Side-chain replacements in a minibinder for an ASCH domain protein

The surface that the binder covered on its target, an ASCH domain-containing protein from Hyphomonadaceae, consisted mostly of loops, with a few helix and strand residues among them. It offered a mixture of charged side chains, nonpolar side chains and exposed backbone. All structures and outcomes described here were computed, so binding was a prediction and was never measured experimentally.

Target sequence: MTASPSSSDLPEWTFGDGPELADRLAALIVAGVKTATCSDTGIQPVPVEGERGYLMSGDGRRVAILQTETVTRMKFADVTEELAALEGEGDLSLDYWQRAHREYFTRNGVFAEDMDVFFETFRLEKVLDDAFAAAAPQHLAQERAGAVA

Starting binder, 90 residues: MLSEDELVRILFALLMSFGGEVAREVKREYAGASAAAQARGIKAFFRNVRKGFEISYQLEKVPDPETRRRVLELFRRFYREVAEERERAR

Here is the predicted structure of the unmutated complex.
């Protein structure tokens, strides 16, 4: 085995499935409105409470450090409106969350009505990129406006 | 119908098109390597990234639907293998 890629002391965490969604979700985190994430259990490593990682922008910059606080394995169908709101997306509603995540999991080939998810909460430990953080409120405004439109 | 080696090379290229220091390190070590070595590079990449890492946006760069499906299956296999390794190590 050759040397592993380890130029950093923390893993790199990219949210979403492309650069545009990654920027959007990262901005919600840095803006303080996204404190949770939902991932499928079939292909994701089990998240570990207390684990830290770099929050990545869509163009591969390390913009913050996050620390996982809680991890709950549950059915997708059992995510509540309170939990959905922690993800900070759209209008914060369960309906929006369900539509967005059905679409996301479907296009990534994992959606099933009875699927399990890992629902994680995390805290923003440190902002690393001040320019990204300064732009985050605009992303938040766009996120809320898109949900109403 | 593409061979598994060809699918590994496609998956490697798709994964290494993301930015970040992990992707750059894996690319530096494994670009130009055999498909078997690139498969090891893909798993090394997965050991150093997590959360929300999916490839559907990148798969749209692959025009053939059958190839997309097969690359996604390969992605899931490698990702699951690394996830299982992590479970045993914790």
């Amino acid at each position: 085995m050759t040397a592993s890629p380890s130029s950093s002391d923390l893993p790199e965490w990219t949210f979403g499935d492309g650069p545009e969604l990654a920027d959007r979700l990262a901005a919600l985190i840095v803006a303080g409105v996204k404190t949770a994430t939902c991932s499928d259990t079939g292909i994701q490593p089990v998240p570990v409470e207390g684990e830290r990682g770099y929050l990545m922008s869509g163009d591969g910059r390390r913009v913050a450090i996050l620390q996982t606080e809680t991890v709950t394995r549950m059915k997708f169908a059992d995510v509540t409106e309170e939990l959905a709101a922690l993800e900070g997306e759209g209008d914060l509603s369960l309906d929006y969350w369900q539509r967005a995540h059905r679409e996301y999991f479907t296009r990534n080939g994992v959606f099933a009505e009875d699927m399990d998810v890992f629902f994680e909460t995390f805290r923003l430990e440190k902002v690393l990129d001040d320019a990204f953080a300064a732009a985050a409120p605009q992303h938040l405004a766009q996120e809320r406006a898109g949900a109403v439109a | 119908m593409l061979s598994e080696d060809e699918l590994v090379r496609i998956l490697f290229a798709l994964l290494m098109s993301f930015g970040g220091e992990v992707a750059r390190e894996v690319k530096r070590e494994y670009a130009g390597a055999s498909a078997a070595a690139q498969a090891r590079g893909i798993k090394a990449f997965f050991r150093n990234v997590r959360k929300g890492f999916e490839i559907s946006y990148q798969l749209e760069k692959v025009p053939d639907p059958e190839t997309r499906r097969r690359v996604l299956e390969l992605f899931r296999r490698f990702y699951r293998e690394v996830a299982e390794e992590r479970e045993r190590a914790r």

In the starting model, helix 2 of the binder lay against the target's N-terminal segment and Arg62. A binder loop containing Arg50 to Glu54 crossed target Trp13, Phe15 and Tyr104. Helix 4 met target Asp17 and Asn108, and helix 5 ran along target Ile43 to Pro45. Each candidate carried one replacement in the binder and was compared with the template, meaning the best design up to that point.

Candidate 1. E29K, in helix 2, was inferior to the template by the score. Glu29 had only grazed target Ala3, yet with lysine there the binder could not be placed reliably on the target. So marginal a contact did not explain the result.

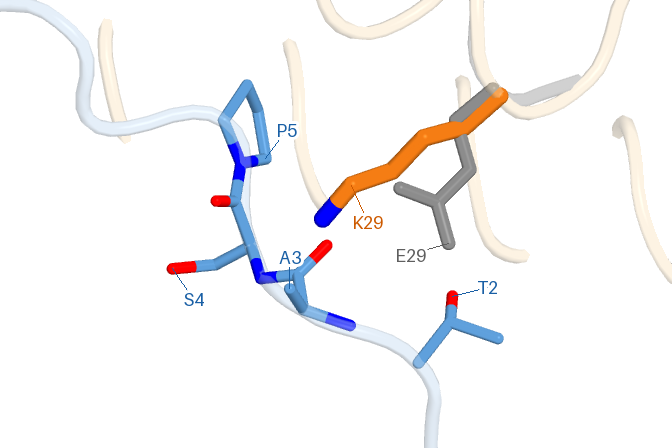
E29K is overlaid on the template's pose near target Thr2 to Pro5, with the old side chain gray, the new one orange and target residues blue. The close-ups each come from a single predicted structure, whose polar contacts are dashed; the text goes by what most predictions agree on, which may be fewer bonds.

Candidate 2. R86M, in helix 5, proved superior by the score and became the template. Arg86 had brushed target Pro45, and methionine made no lasting contact. Elsewhere, binder Glu87 gained a hydrogen bond to the backbone of target Val46, binder Arg50 traded packing against target Glu51 for Pro11, and binder Glu54 no longer lay close to the like charge of target Asp40. The benefit may therefore have been indirect.

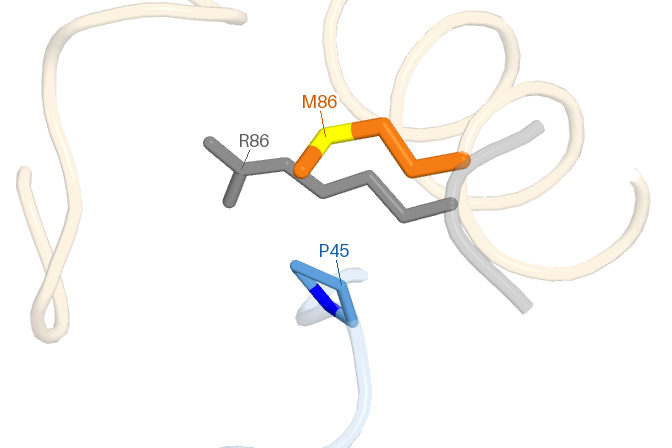
R86M is shown with target Pro45.

Candidate 3. S56A, in helix 4, gave an inferior score. The serine had formed hydrogen bonds with target Asp17 and Asn108, whereas alanine only skimmed those residues and Arg107. Removing the hydroxyl from this polar site was the likely cost.

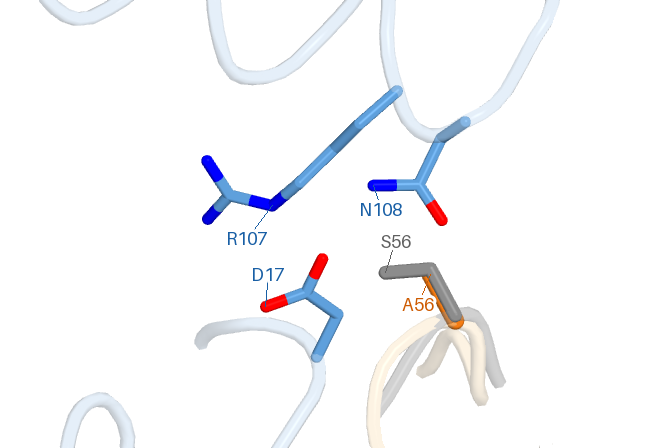
S56A is shown among target Asp17, Arg107 and Asn108.

Candidate 4. With G20F, in the loop before helix 2, the design was far inferior by the score. Gly20 had lain just within reach of target Glu12, Met56 and Gly60, and the variant had no dependable pose. There may have been no room for a ring, or the loop may have needed the backbone freedom of glycine.

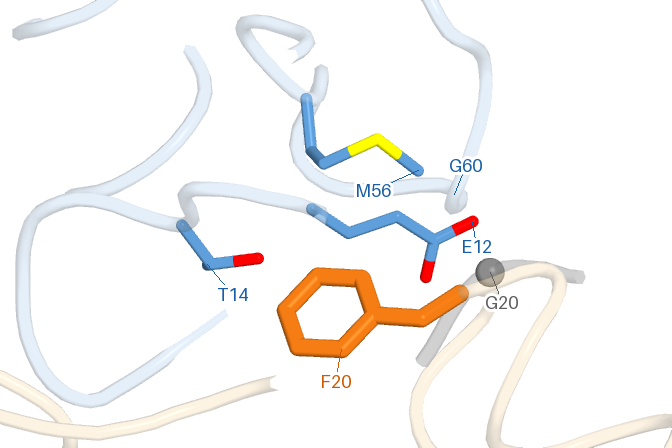
G20F is overlaid on the template's pose beside target Glu12, Thr14, Met56 and Gly60.

Candidate 5. S56E scored as inferior to the template. Glutamate rested against target Asn108 but lacked the serine's hydrogen bonds, and the pose shifted. Binder Lys51 lost its contacts with target Trp13 and Thr68, although binder Arg50 gained a salt bridge to target Glu120. A longer, acidic side chain was probably ill suited to a place beside target Asp17.

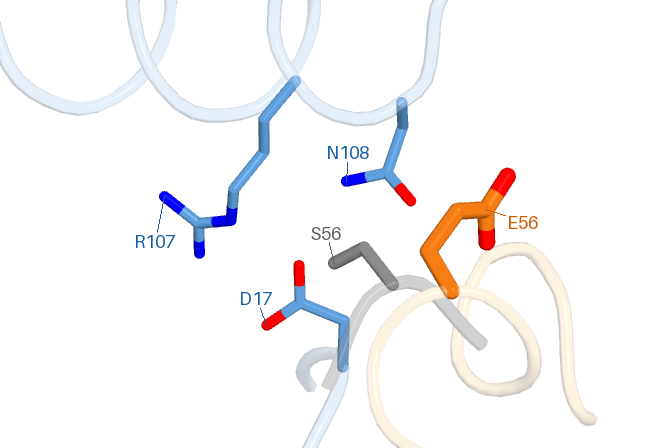
S56E is shown with target Asp17, Arg107 and Asn108.

Candidate 6. The helix 5 replacement R76L was far inferior by the score. Arg76 had packed against target Ile43, and with leucine the binder's placement became uncertain. Although leucine is ordinarily a good partner for isoleucine, the position seemed to need the reach or polar tip of arginine.

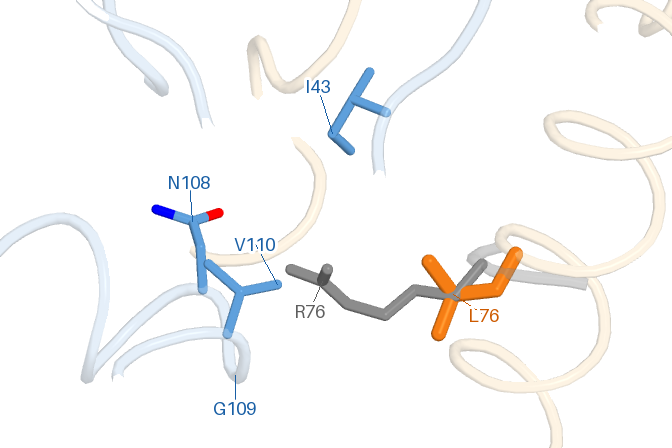
R76L appears with target Ile43, Asn108, Gly109 and Val110.

Candidate 7. E21K, in helix 2, produced a far inferior score. Glu21 had formed a salt bridge with target Arg62. Lysine preserved the packing there and the backbone hydrogen bond to target Glu12, but it brought two positive charges together. Turning attraction into repulsion was the probable cause, and binder Ser56 also lost its hydrogen bond to target Asn108.

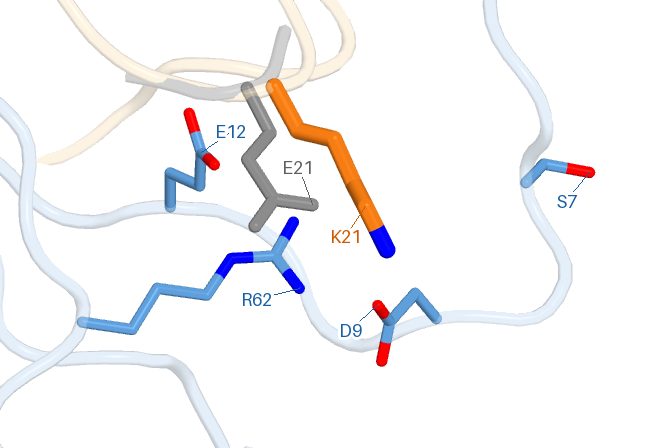
E21K is shown near target Ser7, Asp9, Glu12 and Arg62.

Candidate 8. By the score, E87I in helix 5 was inferior. Glu87 had leaned on target Val46 and hydrogen-bonded to its backbone. Isoleucine, whose side chain cannot form such a bond, found no consistent partner. New packing between binder Tyr79 and target Pro45 apparently did not compensate.

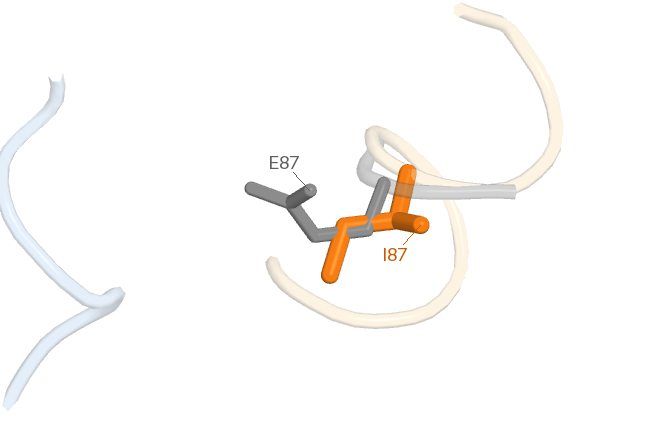
E87I is shown with the old binder overlaid on the new pose and no target residue near enough to draw.

Candidate 9. R90Y, at the binder's C-terminus, was inferior by the score. Arg90 had touched target Val46 and Val48 and formed a hydrogen bond to the Val46 backbone. Tyrosine maintained none of this, and binder Glu87 stopped packing against target Val46. The flexible arginine may have reached this loop in a way that a rigid ring could not.

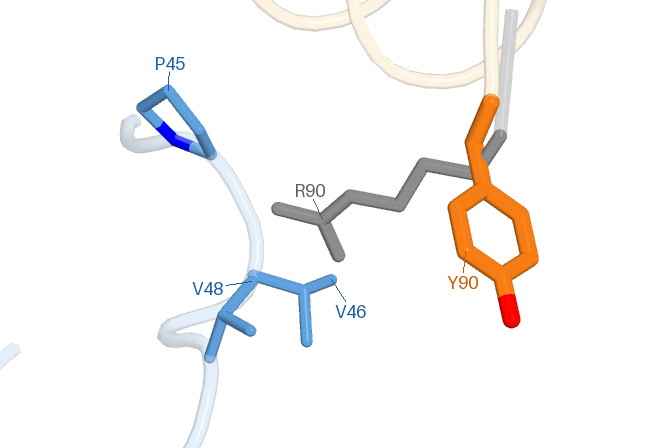
R90Y is shown with target Pro45, Val46 and Val48.

Candidate 10. S56Q received an inferior score. Glutamine lay against target Arg107 without the serine's hydrogen bonds to Asp17 and Asn108. Binder Gly52, Tyr57 and Glu87 also lost hydrogen bonds, to target Tyr104, Asp17 and Val46 respectively. Taken with alanine and glutamate, this suggested that the site needed a side chain both short and able to form hydrogen bonds.

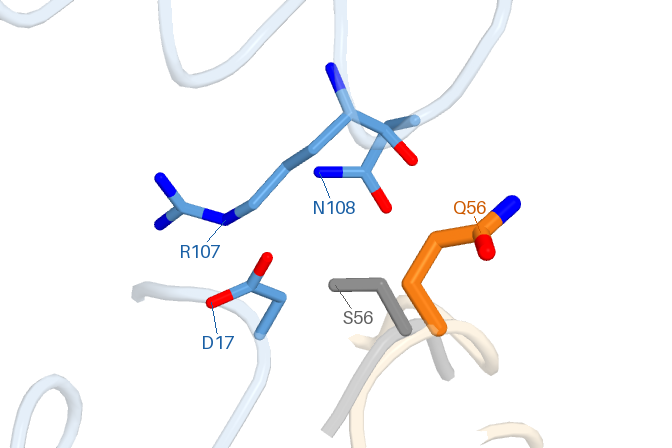
S56Q appears beside target Asp17, Arg107 and Asn108.

Candidate 11. E29A left the design inferior by the score. In this template Glu29 packed against target Ala3, and alanine lost that contact. Binder Glu25 also lost its hydrogen bond to the backbone of target Ser6, although binder Phe53 gained contact with target Thr14. Since lysine had fared poorly too, glutamate may have helped seat helix 2 against the target's N-terminus.

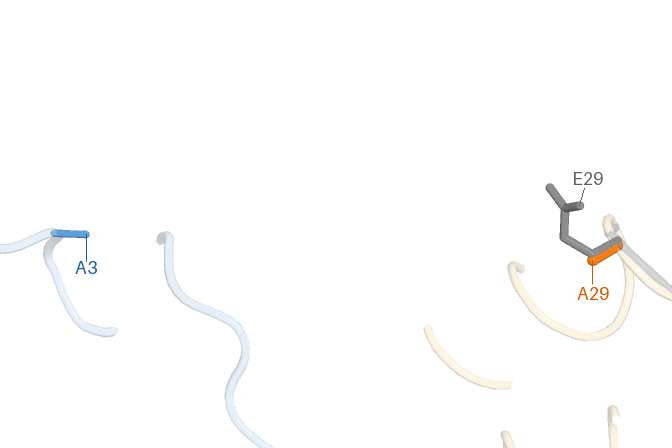
E29A is shown with target Ala3.

Candidate 12. Y79R, in helix 5, was superior by the score and joined R86M in the template. Arginine kept the tyrosine's packing against target Ile43 and Gln44 but not its hydrogen bond to Gln44. Elsewhere, binder Lys51 and Phe53 gained backbone-to-backbone hydrogen bonds with target Thr14. This pairing may have accounted for the gain, even though binder Glu54 again approached the like charge of target Asp40.

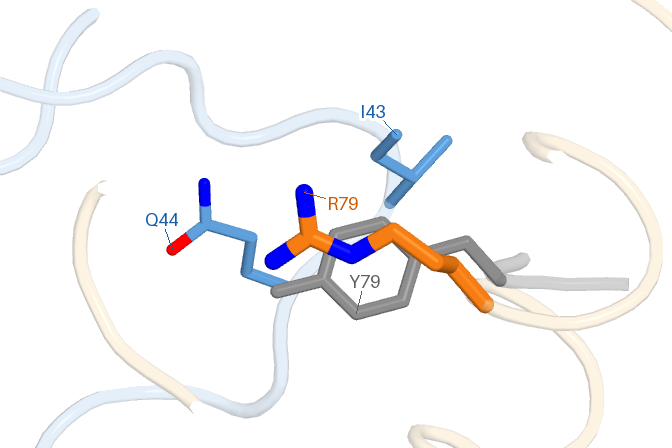
Y79R is shown beside target Ile43 and Gln44.

Candidate 13. R50Y, in the binder's central loop, was far inferior by the score. Tyrosine packed against target Pro11, Trp13 and Pro45, but gave up the arginine's salt bridge with target Glu51 and its backbone pairing with Glu12. Binder Arg76 and Arg79 also came away from target Ile43. Aromatic packing appeared to be a poor substitute for the charge pair.

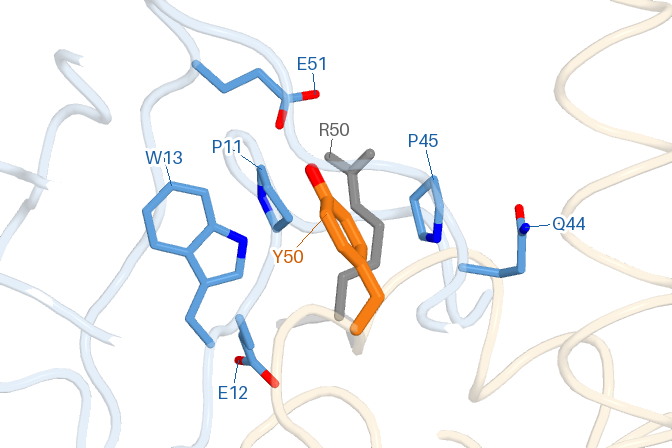
R50Y appears among target Pro11, Glu12, Trp13, Gln44, Pro45 and Glu51.

Candidate 14. The score placed G19Y, in the loop before helix 2, as inferior. Gly19 had made glancing contact with target Gly60, and tyrosine found no stable partner. Contacts elsewhere were both gained and lost, and they offered no clear explanation.

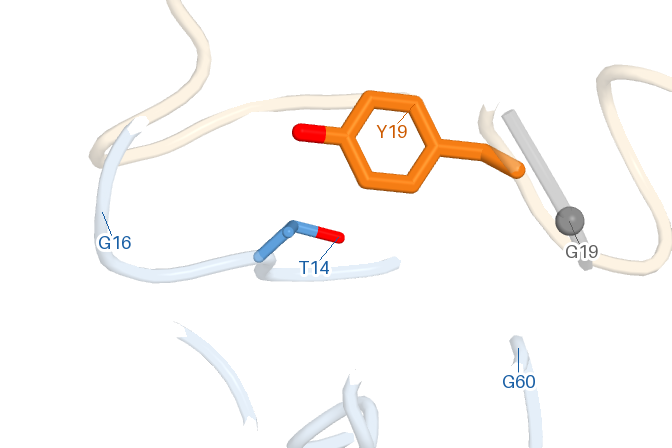
G19Y is shown with target Thr14, Gly16 and Gly60.

Candidate 15. F53I, in the central loop, scored as far inferior. Phe53 had both packed against target Thr14 and paired with its backbone, whereas isoleucine only grazed Thr14 and Gly16. Hydrogen bonds from binder Lys51 to target Thr68 and from binder Tyr57 to target Asp17 disappeared too. A side chain branched so near the backbone may have distorted the loop.

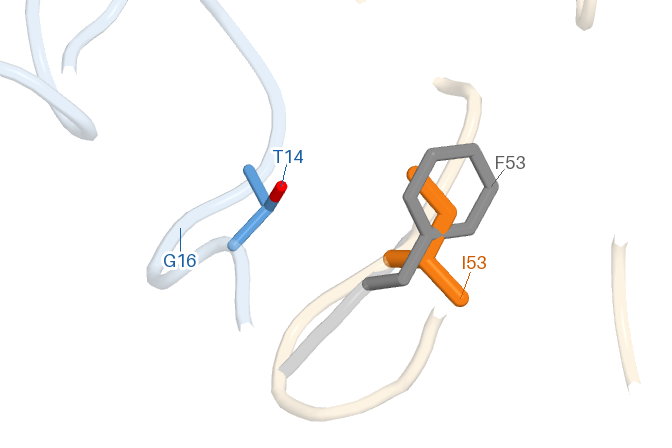
F53I is shown beside target Thr14 and Gly16.

Candidate 16. R90V was far inferior to the template by the score. Arg90 now only brushed target Val48, and valine held no contact, a local difference too small to explain the result. Distant losses, including the packing of binder Glu54 against target Tyr104 and of binder Arg76 against target Ile43, suggested a wider loosening in the model.

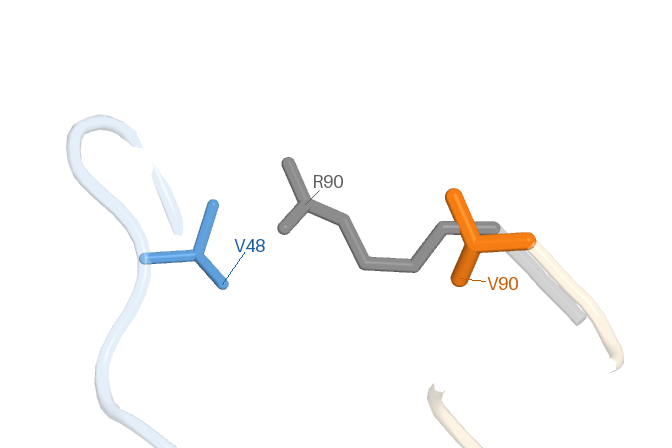
R90V appears with target Val48.

Candidate 17. E54G, in the central loop, was far superior by the score and was carried into the template. Glu54 had packed against target Asp17, Tyr104 and Asn108, but its negative charge lay close to target Asp40. Glycine instead formed backbone hydrogen bonds with target Gly16 and Tyr104. Binder Val22, Arg50 and Ile55 gained backbone hydrogen bonds to target Glu12, Thr14 and Asn108 respectively, while binder Lys51 and Ser56 gave up some hydrogen bonding. Removing the side chain probably relieved repulsion and let the main chain settle closer.

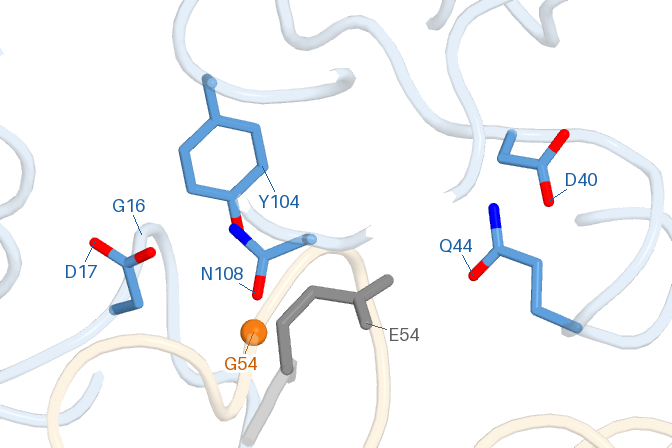
E54G is shown among target Gly16, Asp17, Asp40, Gln44, Tyr104 and Asn108.

Candidate 18. R50E yielded a far inferior score. Glutamate still touched target Pro11, but it faced target Glu51 with a like charge where arginine had made a salt bridge, and the backbone pairing with target Glu12 and Thr14 was lost. New packing by binder Phe18 against target Gly18, Pro19 and Ala22 did not make up the difference. As with tyrosine, the result pointed to a need for positive charge.

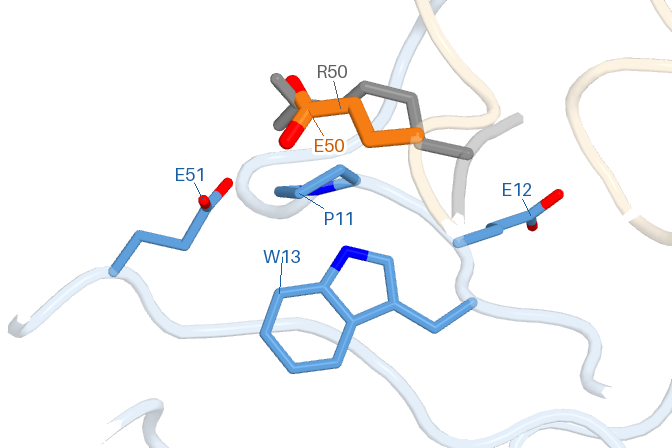
R50E is shown with target Pro11, Glu12, Trp13 and Glu51.

Candidate 19. M86R, which restored the starting residue, was far inferior by the score. Both side chains packed against target Pro45. With arginine, however, binder Arg79 and Glu87 lost their hydrogen bonds to the backbone of target Ile43 and Val46 respectively. As in candidate 2, methionine seemed to help its neighbours in helix 5 engage the target.

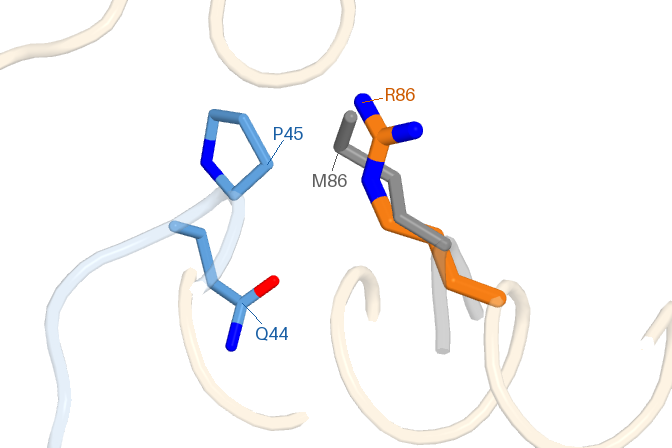
M86R appears beside target Gln44 and Pro45.

The best design was candidate 17, which combined R86M, Y79R and E54G. It was far superior to the starting binder by the score, and its interface was predicted with confidence.

Final binder: MLSEDELVRILFALLMSFGGEVAREVKREYAGASAAAQARGIKAFFRNVRKGFGISYQLEKVPDPETRRRVLELFRRFRREVAEEMERAR

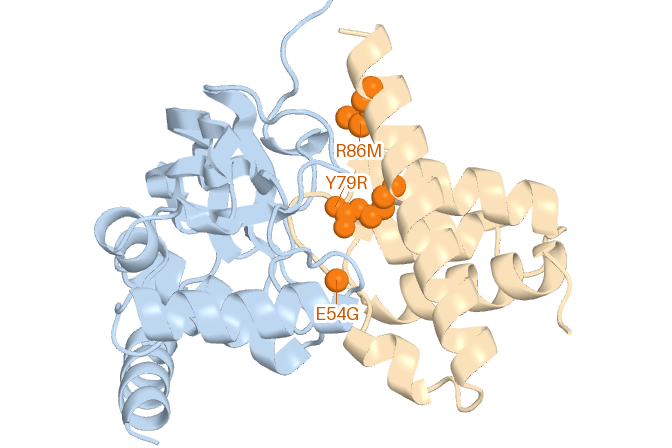
The whole final complex is shown with the target pale blue, the binder pale orange and the side chains that differ from the start as orange spheres.

The predictions favored a binder whose central loop paired with the backbone of target Glu12, Thr14 and Gly16. In that loop they preferred arginine at position 50, opposite target Glu51, phenylalanine at 53, against target Thr14, and glycine at 54, where an acid lay near target Asp40. On either side, they favored a small hydroxyl at binder position 56, for target Asp17, and an acid at 21, beside target Arg62. Along target Ile43 to Val46, the preferred binder residues were long ones: arginine at 76, 79 and 90, methionine at 86 and glutamate at 87, with the charged side chains forming hydrogen bonds to the target's backbone.

The predictions disfavored like charges facing target Glu51 or Arg62, aromatic rings in place of binder Gly19 or Gly20, longer side chains at 56, and the loss of binder Glu29. They also went against nonpolar or aromatic substitutes at binder positions 76, 87 and 90, even though the target side chains nearby were largely nonpolar.